A binder for the flagellar export chaperone FliS faces a mixed chemical problem. The site is largely helical, with nonpolar side chains that favor burial lying close to charged and polar groups that need water or a partner.

Target sequence: MTAYAVSACQEHDASTAEFLNLIVRCYDALIRDFQDAKQAHADGRENVLMDRVRHAQDILTELLIGLDYERGGEIAANLGRIYNYMLRELIALRAAKAQETLERMIRMAADLREAWVHVADAA

Starting binder: MSEKEKKYKELLEELEEAFSKYVKALEKDPDSEEAKELLELLKELAKEIKENIPDPKKYAKNRFTIPGIKVVAKSEEGMKKLMKRLKEILKEE

Predicted structure:
């Protein structure tokens, strides 16, 4: 049960499990990036902040590109909107609202990660 | 198809529907009570599915491949390239 393309060959079950675990690890990295960015912003470390933002943007971009809209339907569409939302917030990240924005994205990513874990465990 | 296999398939369909509703609710308002309730439902459904696997030996090796999921027969090369790009990004942490 996934919004991403999965191999049609059932003989690659380990590859499917690896893919789903990789998705969960991507969310772990996103959460870490947002947390590091939040800390860097609080510390006034602009270079670290922008480095973590860029890393998060790279992850979100690949997750977005990897969506299979034909097979994933509404799930893929809504995930795409969420990833696009996060990308837009990172591009327009304002110093005055950076803490609040990053906290919200951390909550969104953490909750969505938990949902993925439940799906992966059932799969 | 046995009755147990039918129930298992129905639970997987319920999980997919709940996940779809959850992602939609999260997109609208991540702090909504609806999103929180759906996340809890996903947890409960996943537990029920695991407890009701019809033939654990048959499904154990395909644990992460849900029967009935429509998977587009895409290039295996394309999937491997996506996974490679993601792994490269994660190594740079």
């Amino acid at each position: 049960m996934t919004a991403y393309a999965v191999s049609a060959c059932q003989e690659h079950d380990a590859s499917t499990a690896e893919f789903l675990n990789l998705i969960v690890r991507c969310y772990d990295a996103l959460i870490r990036d947002f947390q590091d960015a939040k800390q860097a912003h609080a510390d006034g470390r602009e270079n670290v902040l922008m480095d973590r933002v860029r890393h998060a943007q790279d992850i979100l971009t690949e997750l977005l590109i990897g969506l299979d809209y034909e097979r994933g339907g509404e799930i893929a569409a809504n995930l795409g909107r969420i990833y696009n939302y996060m990308l837009r917030e990172l591009i327009a990240l304002r110093a005055a609202k950076a803490q609040e924005t990053l906290e919200r994205m951390i909550r969104m990513a953490a909750d969505l990660r938990e949902a993925w874990v439940h799906v992966a465990d059932a799969a | 198809m046995s009755e147990k296999e039918k129930k298992y398939k129905e639970l997987l369909e319920e999980l997919e529907e709940a996940f779809s509703k959850y992602v939609k609710a999260l997109e609208k308002d991540p702090d909504s009570e609806e999103a929180k309730e759906l996340l809890e439902l996903l947890k409960e459904l996943a537990k029920e599915i695991k407890e009701n696997i019809p033939d654990p030996k048959k499904y154990a090796k395909n644990r992460f491949t849900i029967p009935g999921i429509k998977v587009v027969a895409k290039s295996e090369e394309g999937m491997k390239k996506l996974m490679k790009r993601l792994k490269e990004i994660l190594k740079e942490e």

All structures and outcomes here are computed by a model, and none is measured in an experiment. Each candidate is built from, and compared with, the reference, meaning the best design so far. Residues belong to the binder unless marked as the target's.

## Candidate 1

A46 in helix 2 rests against target H118, while loop residue E93 has no stable contact. What do A46->M and E93->H do?

Result: Predicted affinity decreases sharply, and the model cannot place the binder reliably. Methionine may be too large beside target H118, but no contacts are available to test that idea.

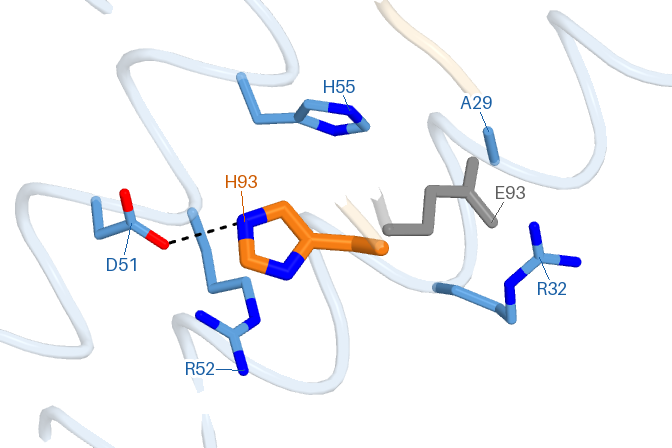
E93->H near target R32, D51 and H55, with the old side chain gray, the new one orange and target residues blue. Dashes in these pictures mark polar contacts in a single prediction; the text goes by what most predictions agree on, which may be fewer bonds.

## Candidate 2

E16 in helix 1 grazes target I75, and M83 in helix 3 lies against target E18, F19 and L22. How do E16->N and M83->K fare?

Result: The candidate ranks lower. N16 meets target T2, and K83 hydrogen-bonds to target S15 while staying against target F19 and L22. Charge on that nonpolar patch may be costly, though losing E16 could also matter.

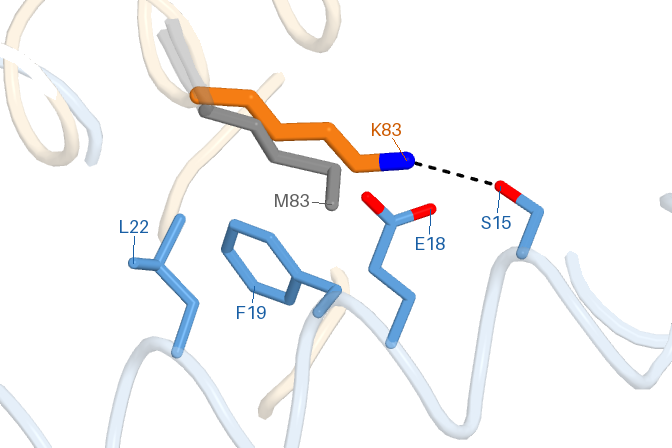
M83->K with target S15, E18, F19 and L22.

## Candidate 3

S20 in helix 1 touches target I75, and K43 in helix 2 touches target H118. What follows from S20->N and K43->R?

Result: The binder is predicted to bind more weakly. N20 adds hydrogen bonds to target E74 and N78, and R43 keeps the histidine contact. The new bonds may not repay the cost of shedding water.

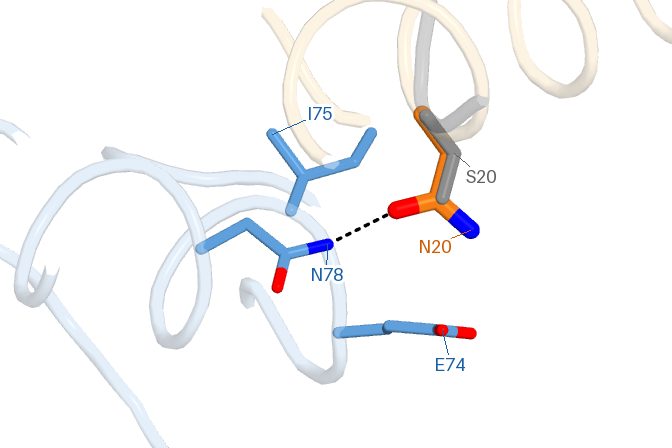
S20->N with target E74, I75 and N78.

## Candidate 4

E27 in helix 1 lies against target R81 and I82, while loop residue K74 brushes target A5 and D68. What do E27->A and K74->P change?

Result: Predicted binding is improved, and both substitutions are carried forward. A27 sits against target N78 and I82, while P74 lightly touches target F19, D68 and R71. Alanine may suit the isoleucine better than a carboxylate does, and proline may stiffen the loop.

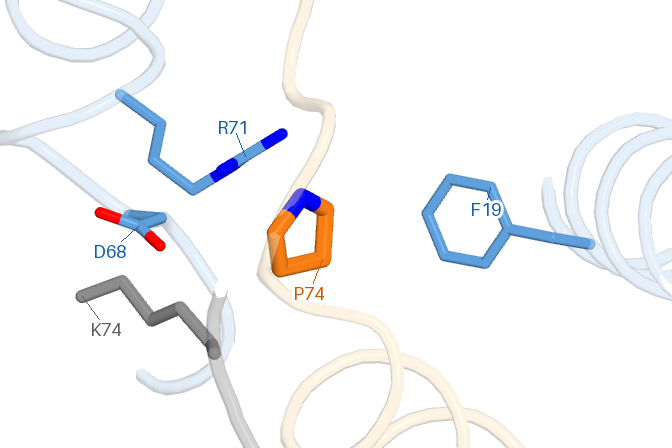
K74->P with target F19, D68 and R71, the old binder overlaid on the new pose.

## Candidate 5

In the loop region, I53 has no lasting partner and V71 contacts target I75. How do I53->R and V71->A compare?

Result: Predicted affinity increases, making this the reference. R53 hydrogen-bonds to the backbone of target D121, A122 and A123. A71 contacts target I75 and A76 and forms a backbone-to-backbone hydrogen bond with target D68. Arginine plausibly caps the end of the target's helix, while alanine may let the loop settle closer.

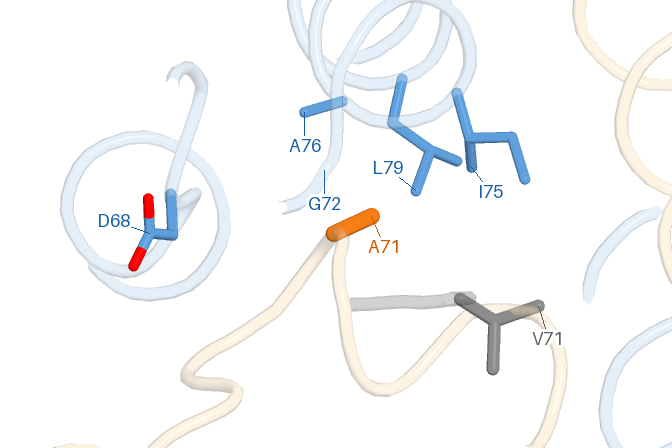
V71->A with target D68, I75 and A76, the old binder overlaid on the new pose.

## Candidate 6

L42 in helix 2 covers target A115 and H118, whereas loop residue N62 has no regular contact. What about L42->A with N62->F?

Result: Predicted binding is reduced. A42 scarcely reaches target H118, and F62 finds no partner. Lost nonpolar packing at position 42 is a likely cause.

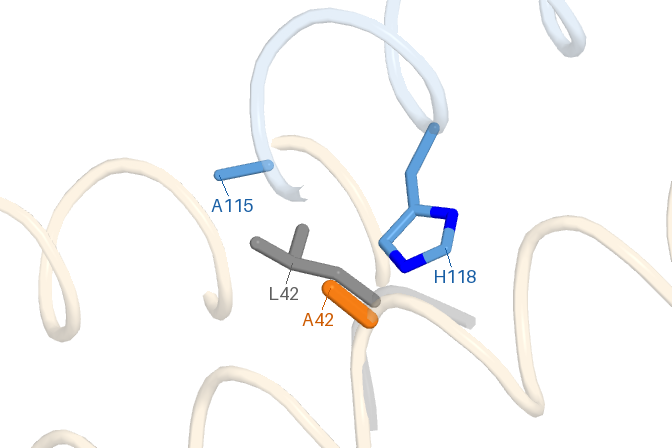
L42->A with target A115 and H118.

## Candidate 7

Loop residue V72 contacts target F19 and W116, and L82 in helix 3 contacts target F19, E62 and G66. What do V72->M and L82->V bring?

Result: Predicted binding is essentially unchanged, so the reference stays. M72 additionally reaches target L63 and L67, while V82 keeps only target F19. The gain and loss may cancel.

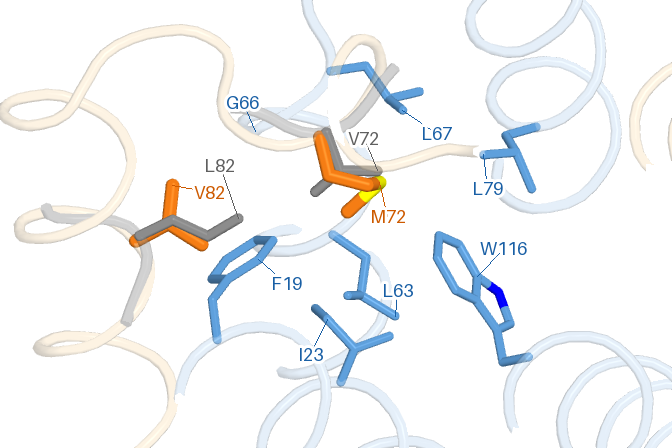
V72->M and L82->V with target F19, L63, G66, L67 and W116.

## Candidate 8

L82 borders target E62. Further along helix 3, I89 contacts target D58 and E62, its backbone bonded to target H55. How do L82->R and I89->V fare?

Result: The binder is predicted to bind more tightly, and both substitutions join the reference. R82 still packs against target F19 and G66, adding a salt bridge and a hydrogen bond to target E62. V89 retains the old contacts and adds target I59. Either charge pairing or a neater fit could explain the gain.

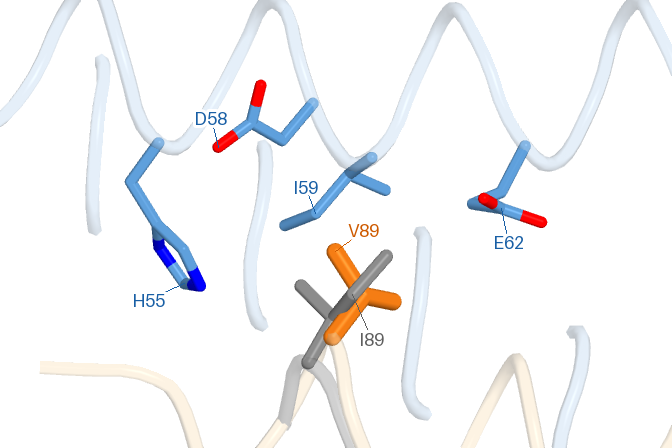
I89->V with target H55, D58, I59 and E62.

## Candidate 9

E16 grazes target I75, and R85 in helix 3 forms a salt bridge with target E62. What happens with E16->A and R85->L?

Result: Predicted affinity decreases. A16 loses contact, and L85 only brushes target E62. The broken salt bridge is a plausible cause, although both candidates that replace E16 rank lower.

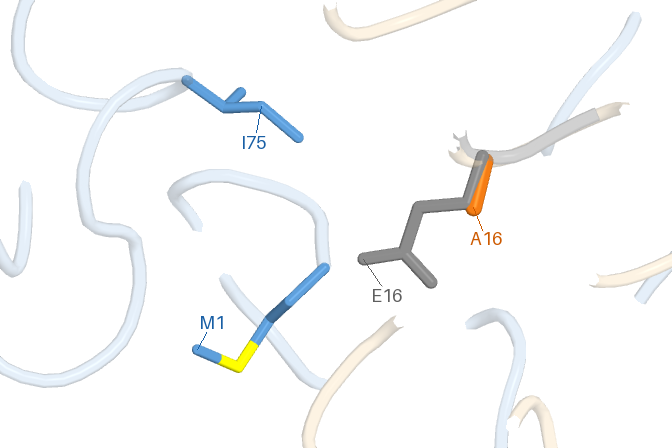
E16->A with target M1 and I75.

## Candidate 10

L26 in helix 1 contacts target I82 and L112, and I49 in helix 2 contacts target A122. What is the effect of L26->V and I49->V?

Result: The candidate ranks about level and is not retained. V26 loses target L112, while V49 keeps its partner. Modest trimming appears tolerable here.

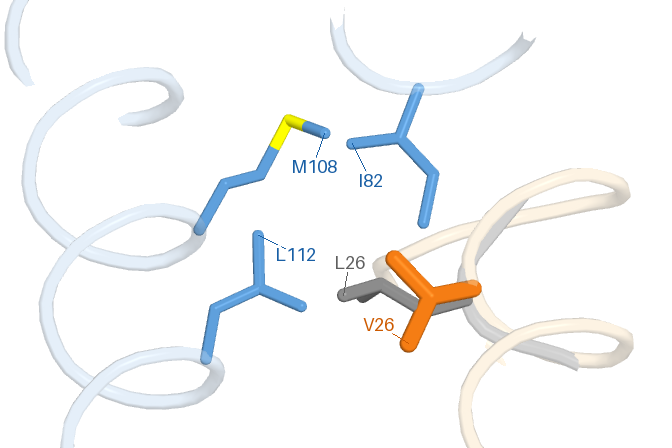
L26->V with target I82, M108 and L112.

## Candidate 11

K43 leans on target H118, and loop residue F64 meets target H12 through packing and a backbone hydrogen bond. What do K43->L and F64->S do?

Result: Predicted affinity holds steady, as does the reference. L43 keeps the contact, whereas S64 merely skims target D13. This suggests that neither the lysine's charge nor the aromatic ring is essential.

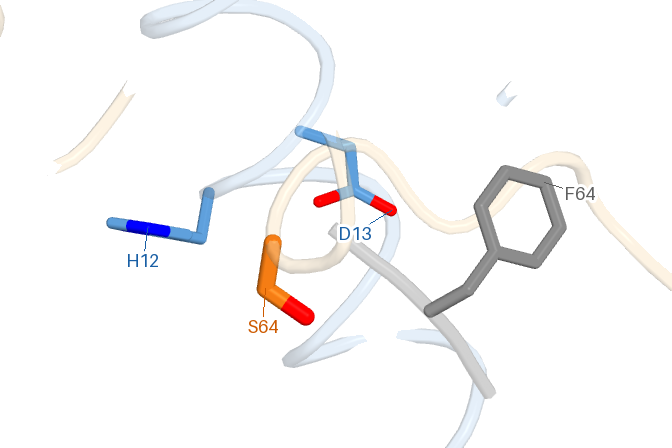
F64->S with target H12 and D13, the old binder overlaid on the new pose.

## Candidate 12

L15 in helix 1 touches target V119, and V89 sits against target D58, I59 and E62. How do L15->W and V89->Y compare?

Result: This pair ranks lower. W15 adds target A115, but Y89 loses target I59, and Y22 loses its hydrogen bonds to the backbone of target D111 and L112. The large rings may push neighboring contacts out of place.

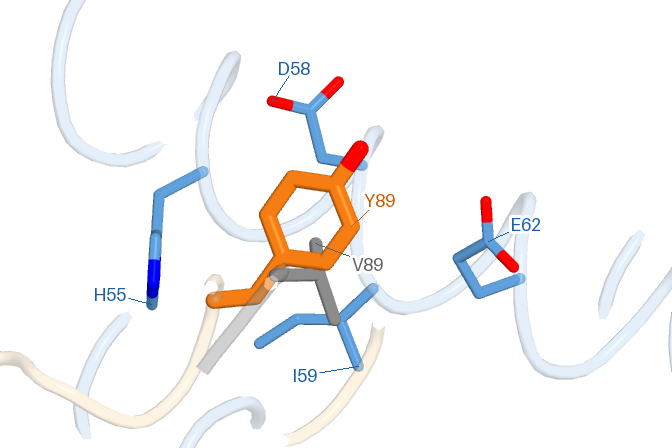
V89->Y with target H55, D58, I59 and E62.

## Candidate 13

Loop residue T65 brushes target E11, H12 and A123, while M83 covers target E18, F19 and L22. What follows from T65->N and M83->A?

Result: Predicted binding is about the same, and neither substitution is kept. N65 has no stable partner, and A83 retains only target F19. Methionine's extra reach therefore seems dispensable.

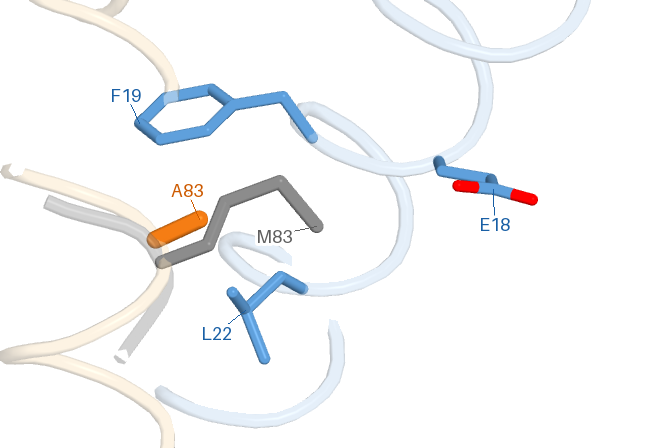
M83->A with target E18, F19 and L22.

## Candidate 14

Loop residue A60 has no lasting contact, and R82 pairs with target E62. What do A60->F and R82->L change?

Result: Predicted affinity barely moves, so the reference stands. F60 grazes target V6, and L82 keeps target F19 and G66 without the salt bridge. Unless F60 compensates, arginine matters little here, hinting that V89 contributed to candidate 8's gain.

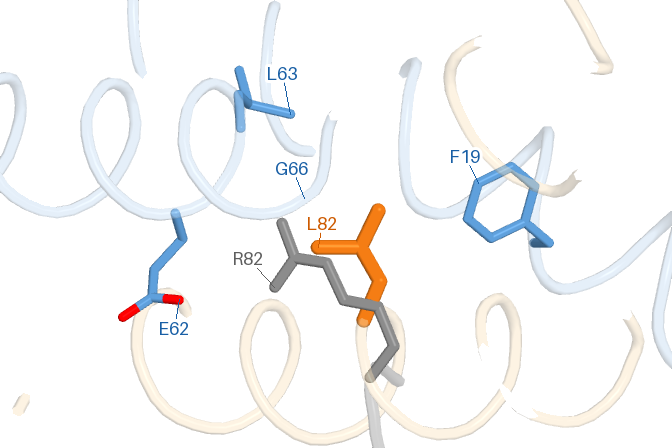
R82->L with target F19, E62 and G66.

## Candidate 15

V23 in helix 1 contacts target I75 and N78, and L39 in helix 2 contacts target D111, E114 and A115. How do V23->Y and L39->F fare?

Result: The binder is predicted to bind far more weakly. Y23 gains target L79, I82 and L112 and a hydrogen bond to target W116. However, F39 loses target D111, and Y22 loses both hydrogen bonds to the target backbone. The added bulk probably disturbs how the helices sit.

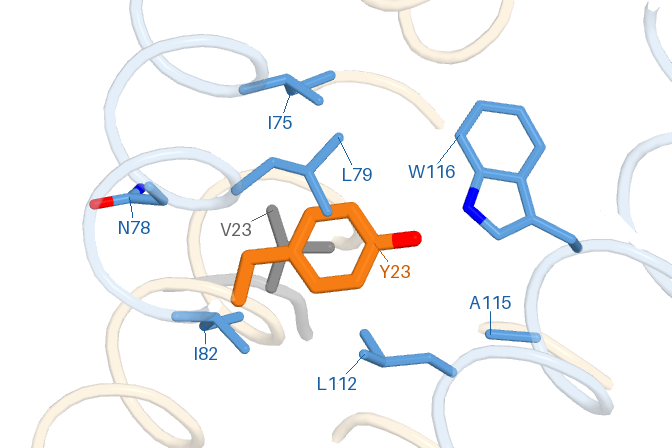
V23->Y with target I75, N78, L79, I82, L112 and W116.

## Candidate 16

In the loops, D31 forms a salt bridge with target R107, and P74 touches target F19. What about D31->S with P74->F?

Result: Predicted binding is greatly reduced. S31 has no partner, F74 reaches in among target I23, L63, L67, Y83 and W116, and the binder shifts position. The lost charge pair, the rearrangement or both may be responsible.

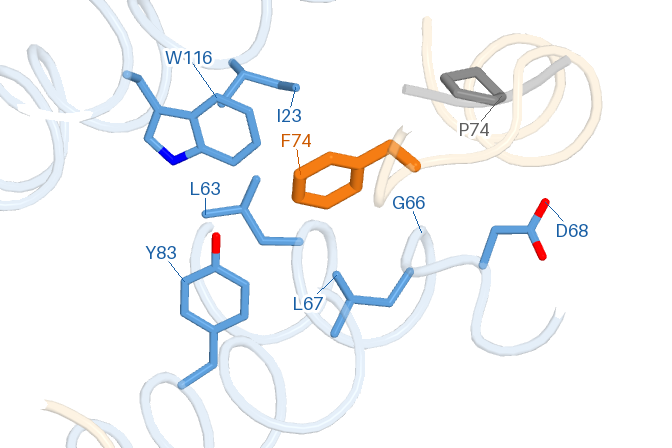
P74->F with target I23, L63, L67, Y83 and W116, the old binder overlaid on the new pose.

## Candidate 17

F19 in helix 1 nestles among target I75, A115, W116 and V119, and R82 pairs with target E62. What do F19->I and R82->L do?

Result: Predicted affinity decreases steeply. I19 loses target A115 and W116, and L82 gives up the salt bridge. Since R82->L is tolerated in candidate 14, the missing aromatic ring is the likelier cause.

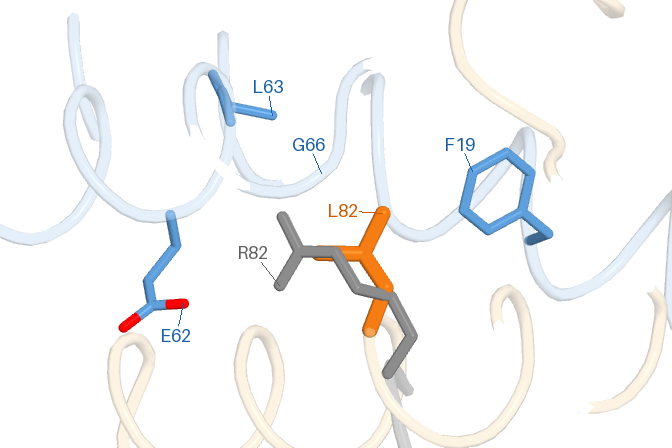
R82->L with target F19, E62, L63 and G66.

## Candidate 18

F19 has those same four partners, while E76 in helix 3 has no stable one. What happens when F19->I comes with E76->Y?

Result: The candidate ranks lower. Y76 picks up target H12, but I19 again reaches only target I75 and V119. Two losses sharing F19->I suggest that isoleucine underfills this pocket.

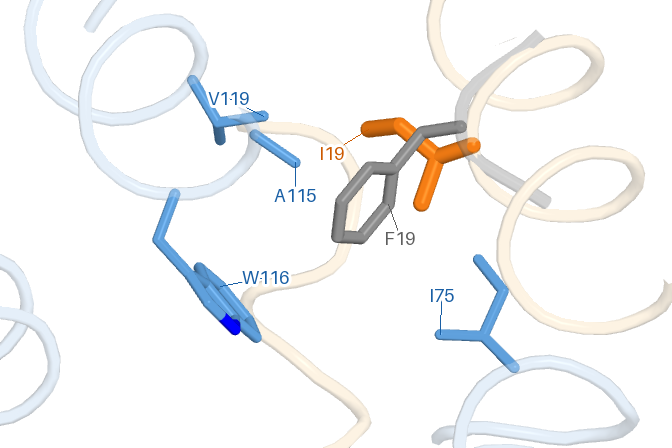
F19->I with target I75, A115, W116 and V119.

## Candidate 19

F64 contacts target H12, and E92, just past helix 3, lies near the like charge of target D58. How do F64->H and E92->A compare?

Result: Predicted binding is reduced. H64 loses contact, while the backbone of A92 hydrogen-bonds to target H55. Serine is tolerated at position 64 and removing repulsion should help, so the contacts leave this unexplained.

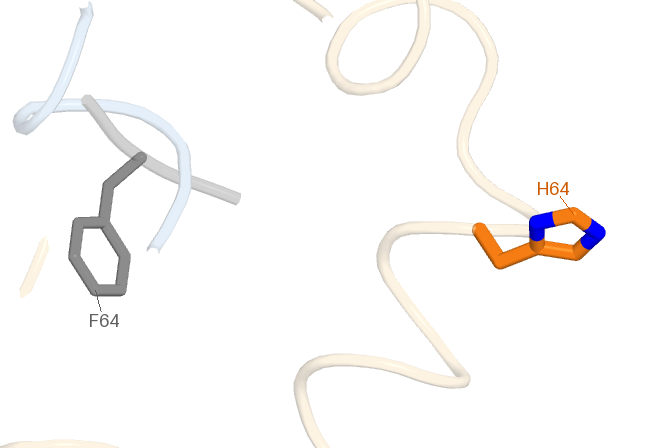
F64->H, the old binder overlaid on the new pose, with no target residue close enough to draw.

## What the predictions favor

Candidate 8 is the overall best, carrying E27->A, I53->R, V71->A, K74->P, L82->R and I89->V. It ranks far above the start, and its interface is modelled with confidence.

Final binder: MSEKEKKYKELLEELEEAFSKYVKALAKDPDSEEAKELLELLKELAKEIKENRPDPKKYAKNRFTIPGIKAVAPSEEGMKKRMKRLKEVLKEE

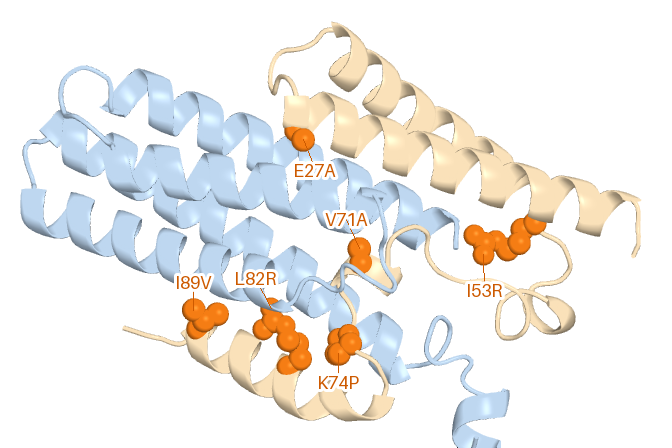
The final complex, with the target pale blue, the binder pale orange and side chains that differ from the start as orange spheres.

Because substitutions come in pairs, individual preferences remain inferences. The predictions favor aromatic F19 against target A115 and W116, Y22 bonded to the backbone of target D111 and L112, and leucine at positions 39 and 42 along the same target helix. They favor compact side chains at 23, 27, 46, 71 and 89, with proline at 74.

Among charged contacts, they favor R53 at the target's C-terminus, D31 opposite target R107 and R85 opposite target E62. Position 82 accepts arginine or leucine.

They disfavor large rings at 15, 23, 39, 74 and 89, lysine at 83 and replacing E16. Extra contacts do not reliably raise predicted affinity, especially when they displace those that already hold the binder in position.